# A nanobody against a Citrobacter sugar tyrosine-protein kinase

The target is a sugar tyrosine-protein kinase from Citrobacter amalonaticus, possibly a single domain of it.

Target sequence: MVYRLYAEVRNEAQEKVAYFQSLYNKNDFSNMYANGTNDFQKITSKEDFFMLMRKKKEILGDFIKSDLISSNVINANVVVLTYRSTYTHYSLVEEFTLMRKDDSDKLRLGTYFIDDGGKRGKVIKL

Starting nanobody: QVQLQESGGGLVQAGGSLRLSCAASGSTSNIYFMGWYRQAPGKEREFVAGIYVNGLPLYADSVKGRFTISRDNDTVYLQMNSLKPEDTAVYYCAAKVLLGNPLNISATYWGQGTQVTVSS

In silico complex, binder last:
Amino acid sequence: MVYRLYAEVRNEAQEKVAYFQSLYNKNDFSNMYANGTNDFQKITSKEDFFMLMRKKKEILGDFIKSDLISSNVINANVVVLTYRSTYTHYSLVEEFTLMRKDDSDKLRLGTYFIDDGGKRGKVIKL
Amino acid sequence: QVQLQESGGGLVQAGGSLRLSCAASGSTSNIYFMGWYRQAPGKEREFVAGIYVNGLPLYADSVKGRFTISRDNDTVYLQMNSLKPEDTAVYYCAAKVLLGNPLNISATYWGQGTQVTVSS
């Protein structure tokens, strides 16, 4: 029971990240932001998010591919995914936290960070 | 630079309670998340519970309803009730810190760990 639920939410989280990367390549930052949780949007204004995404495009270029390094299903409603992502100009480690209120809700972006390379990987300084 | 010091571990019988503390020091103003992970011998480190700076708590399903995370300034607490032998592990405090710059770079800092042993 729990293993099937965890596999389902992990797959949904991976699909959501793939969707975000497709939106990123289309410069559809508005839909990326709209798929943030309420808490994400409270902490990060739309303007700040757009500035982050535009700067990301300027420095990294377009998304090409990623390899999942780890998935941590914290519970049925929270998944942390870590990827080694390849962009036009750089490869780096990205961390996405996908969250939902309950199993009737859709996963949304809770947090996004580039990993600094502590025990999990190398960070490319820009 | 963030340093984390755990305390409150020990030996307890099944069904008992422990309260873990983790005090953060150093450059703590940009901590956005603090939490607890645990590692039993021969197993991978796993998430237990954590709390964002806005007060949002997260719990692993295995501890939900038994453990309570709370935060007071730069110290987080883990109240552990109804302990089971399966909870036996070294518990590590972690803090996720926003380092700043245009790409939202973060770092994770770890404590040295505190042993929790639950006897049957």

The site spans β-strands and neighboring helices. The nanobody's CDR3 pairs its backbone with the target strand around I114 and reaches the helix carrying K55 and I59, while CDR2 and framework residues lie near target I74, N75 and V78. Numbering is sequential along each chain, not by an antibody scheme.

Every structure and binding outcome here is computed, not measured. Each design edits the incumbent, the best nanobody so far, and is compared with it.

## CDR3 between strand and helix

The first design combines Y to Q at position 59, L to Y at 103 and N to I at 104. Y59 makes a backbone hydrogen bond to target N75, L103 rests against target K56, I59, I114 and L126, and N104 touches target F113 and hydrogen-bonds to the backbone of Y112 and I114. The combination is computed to be unfavorable and is dropped. No reliable pose emerges. Crowding at 103 or a lost polar side chain at 104 could be responsible, but neither is isolated.

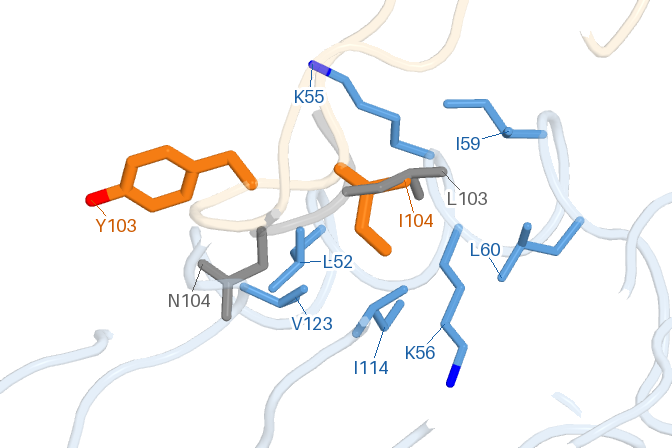
Edits L to Y at 103 and N to I at 104 near target K56, I59 and I114, with old side chains gray, new ones orange and target residues blue. Throughout, dashed lines are the polar contacts of just the one model drawn; only those that persist from model to model count as bonds in the text.

Next come L to D at position 98 and S to L at 106. Both original residues contact target F113, and S106 also pairs its backbone with target I114 and D116. The modelled interaction gets weaker, so the incumbent stays. The pose is uncertain; a charge beside the aromatic ring or extra bulk against the strand might each be at fault.

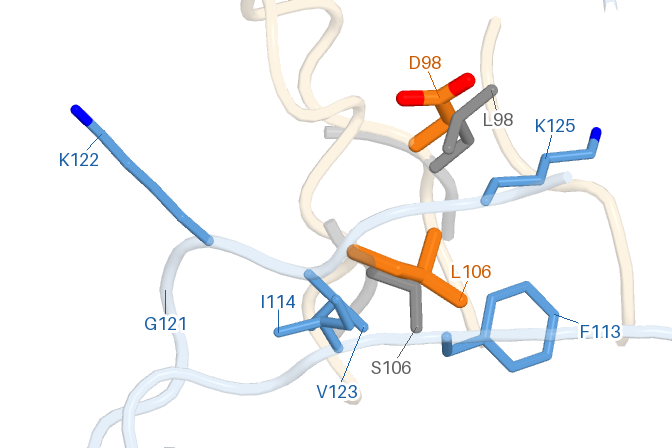
Edits S to L at 106 and L to D at 98 near target F113 and I114.

P to E at position 102 replaces a proline lying against target K55. The edit is predicted to be strongly advantageous and is kept. E102 only grazes target L52, K55 and I59, while binder L103 gains target K55 and loses L126. No salt bridge appears, so the benefit may come from freeing the loop to resettle near a lysine-rich helix.

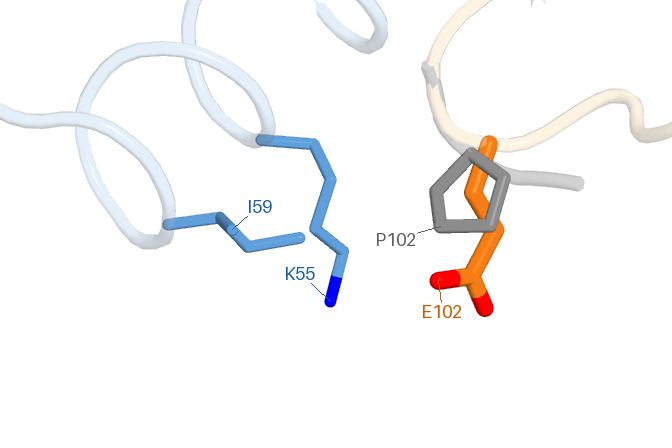
Edit P to E at 102 beside target K55 and I59.

## CDR2 and the surface around target D116

L to W at position 58 enlarges a CDR2 residue that sits on target V78. It is predicted to be very harmful and is discarded. The nanobody can no longer be placed with confidence, perhaps because the indole needs more room than this surface offers.

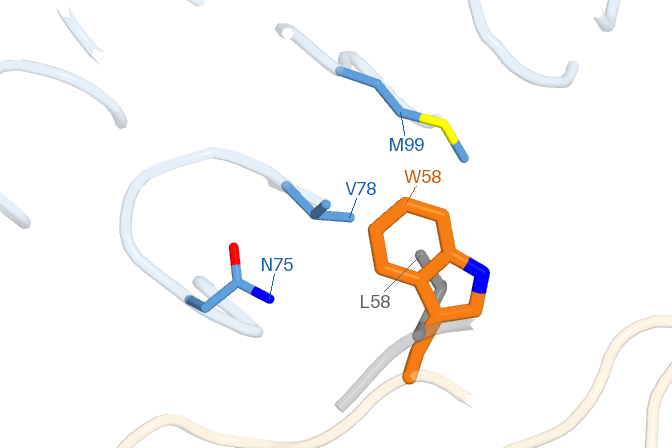
Edit L to W at 58 near target N75, V78 and M99.

A to R at position 107 alters a residue touching target D116. The modelled interaction gets stronger, and this design becomes the incumbent. R107 forms a salt bridge with D116, a likely source of the gain, since alanine offers nothing to complement the acid.

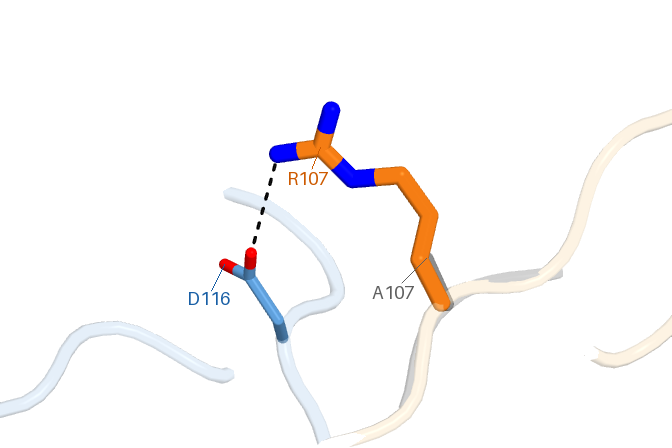
Edit A to R at 107 beside target D116.

The following design pairs N to S at position 54 with L to T at 99, where the old side chains contact target I43 and D116 respectively. Together they are computed to be favorable, and both carry forward. Each smaller residue only brushes its former partner. Binder L103 now reaches target L60, and N104 loses its hydrogen bond to target Y112. Threonine may suit an acidic neighbor better than leucine does, but the credit cannot be divided.

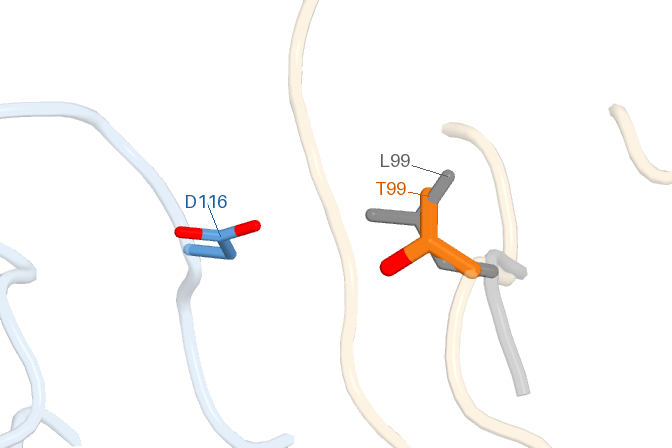
Edit L to T at 99 beside target D116.

S to R at position 106 puts a long, charged side chain where serine touches target F113 and pairs with the strand. This is predicted to be severely damaging, and serine stays. No dependable pose is found. As with the earlier leucine, bulk may obstruct the close approach that backbone pairing needs.

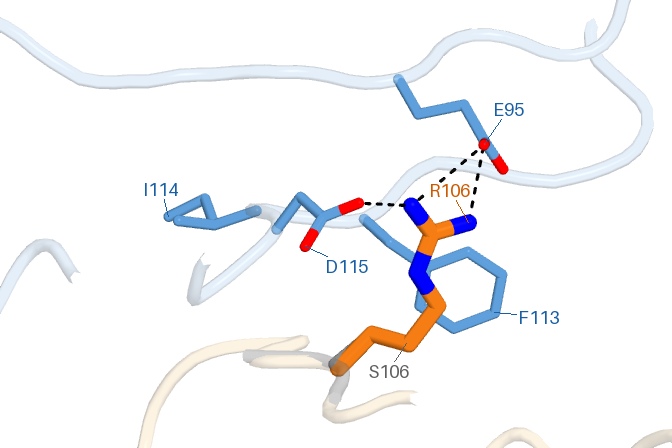
Edit S to R at 106 near target E95, F113, I114 and D115.

L to P at position 56 changes a CDR2 residue resting on target M99. The modelled interaction gets much weaker, and the edit is rejected. P56 keeps no consistent contact with the target. The leucine's packing is gone, and a proline directly before binder P57 may also distort the loop.

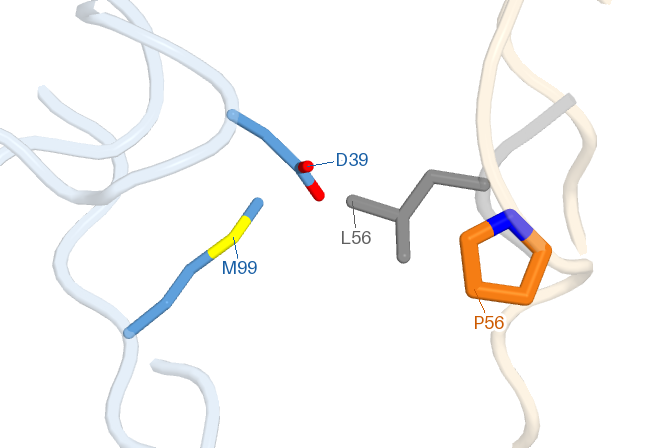
Edit L to P at 56 near target D39 and M99.

## CDR1, CDR2 and the strand face

Y to R at position 32 replaces a CDR1 ring that leans on target F113. The edit is predicted to be helpful and joins the incumbent. R32 still contacts F113, plausibly because arginine can also lie along an aromatic face. Elsewhere, binder S54 gains a hydrogen bond to target D39, L56 meets D39 and L58 meets I74, while N104 leaves target L52. The gain may therefore be partly indirect.

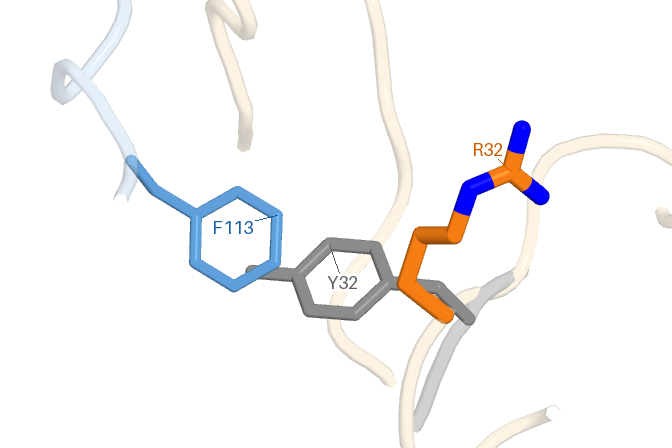
Edit Y to R at 32 beside target F113.

L to I at position 58 reshapes a side chain now touching target I74 and V78. It is predicted to be tolerated, with no clear gain, so leucine remains. I58 holds V78 but not I74, and binder S54 loses its bond to target D39. Set beside the tryptophan result, this suggests that size matters more here than branching.

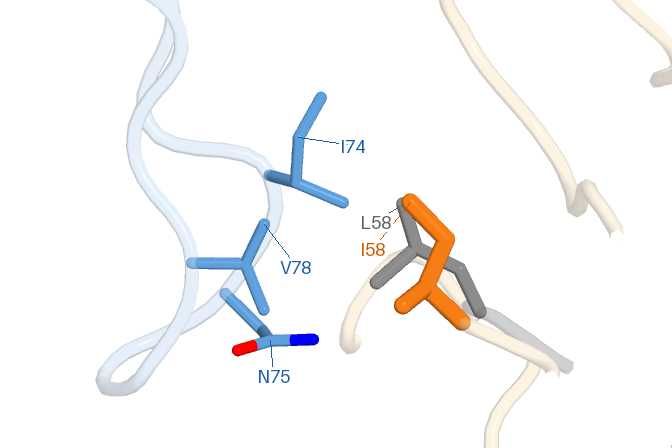
Edit L to I at 58 near target I74, N75 and V78.

F to I at position 33, Y to L at 52 and S to A at 106 arrive together. F33 has no lasting target contact, Y52 covers target M99 and T111, and S106 lies by target F113 while pairing with the strand. The set is computed to be favorable and is adopted. I33 reaches F113, binder L52 retains only T111, and A106 preserves the serine's contacts. Binder L58 shifts from target I74 to M99, and E102 settles on target I59. Smaller aliphatic residues may fit this face more closely, though no single edit can claim the gain.

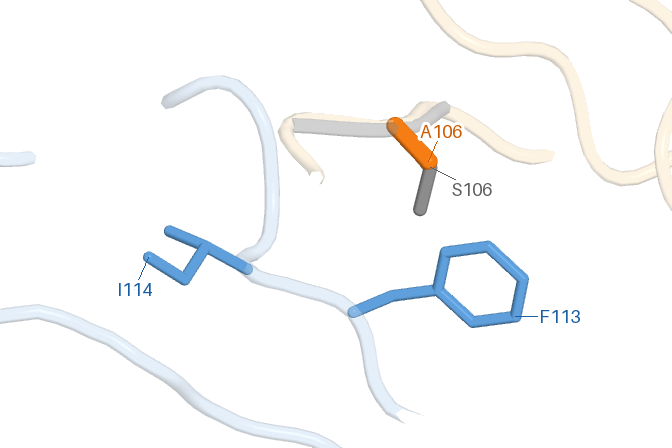
Edit S to A at 106 beside target F113 and I114.

## Backbone contacts and the helical flank

N to W at position 104 replaces a residue that touches target Y112 and F113 and, in this incumbent, hydrogen-bonds to the backbone of both Y112 and I114. The swap is predicted to be harmless but no improvement, and is not kept. W104 retains the I114 pairing and lies against target F40, T44, L52 and Y112. This new packing may just offset the lost Y112 hydrogen bond and F113 contact.

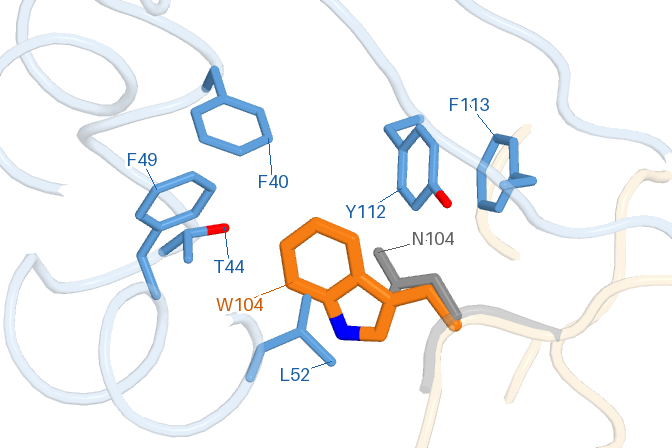
Edit N to W at 104 among target F40, T44, L52, Y112 and F113.

Y to T at position 59 edits the residue whose backbone bonds to target N75. The modelled interaction is essentially unchanged, and the incumbent stands. T59 makes the same bond, and binder D61 adds a backbone bond to target I74. The ring seems dispensable, as expected for a main-chain contact.

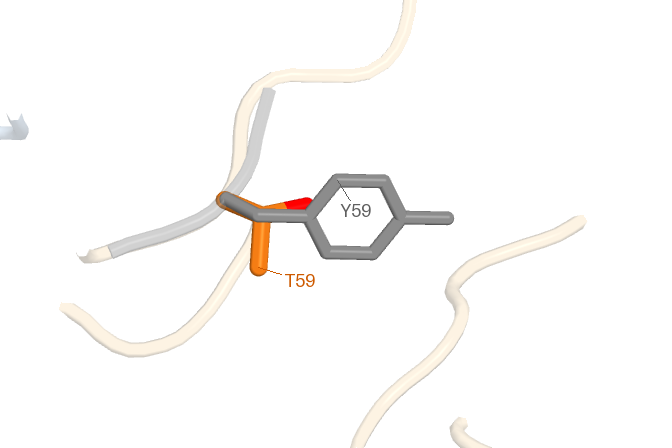
Edit Y to T at 59, with no target residue close enough to draw.

E to F at position 102 exchanges the acid resting on target I59 for an aromatic ring. The edit is computed to be neutral, so glutamate stays. F102 contacts target K55 instead. Negative charge thus appears unnecessary, consistent with the earlier gain coming from proline's removal.

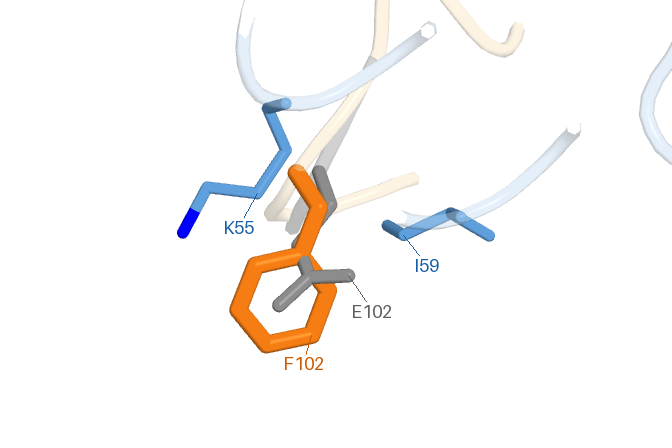
Edit E to F at 102 beside target K55 and I59.

Another design combines S to F at position 54, Y to H at 59 and I to N at 105. S54 hydrogen-bonds to target D39, Y59 bonds through its backbone to target N75, and I105 lies on target I114 and D116. The set is predicted to be highly damaging and is abandoned. No trustworthy pose results. Bulk at 54 or lost hydrophobic packing at 105 could explain this, but the edits are not separated.

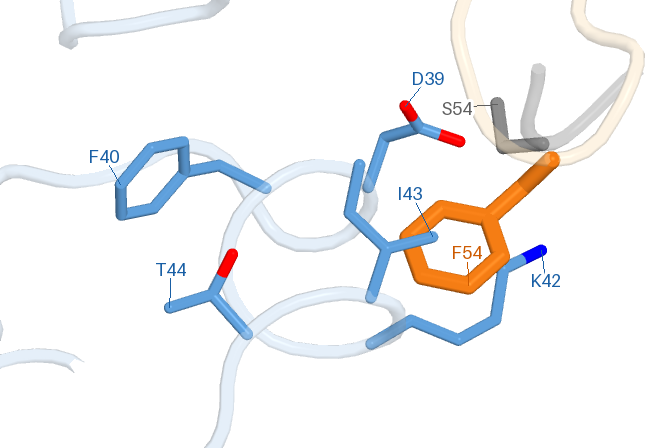
Edit S to F at 54, laid onto the earlier design's pose, near target D39, F40 and I43.

## What the target asks of a binder

The best design overall carries R32, I33, L52, S54, T99, E102, A106 and R107. Its modelled interaction is far stronger than the starting nanobody's, and its interface is predicted with confidence.

Final nanobody: QVQLQESGGGLVQAGGSLRLSCAASGSTSNIRIMGWYRQAPGKEREFVAGILVSGLPLYADSVKGRFTISRDNDTVYLQMNSLKPEDTAVYYCAAKVLTGNELNIARTYWGQGTQVTVSS

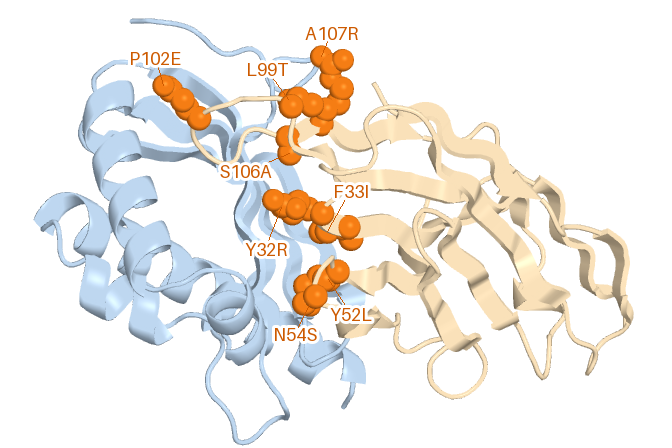
The final complex, target pale blue and nanobody pale orange, with side chains that differ from the start as orange spheres.

The predictions favor a CDR3 that pairs with target I114 and D116 through the backbone at positions 104 and 106, with a small side chain at 106. Target F113 is surrounded by binder R32, I33, K96 and L98, while L103 and I105 supply hydrophobic packing toward the helix and strand. The target's acids find complementary partners: binder R107 and T99 for D116, K96 for E95, and S54 for D39. Position 58 suits a medium aliphatic residue against target V78.

There is modelled latitude for threonine at binder position 59, phenylalanine at 102 and tryptophan at 104. The predictions argue against proline at 56 or 102, tryptophan at 58, and arginine, or probably any bulky residue, at 106.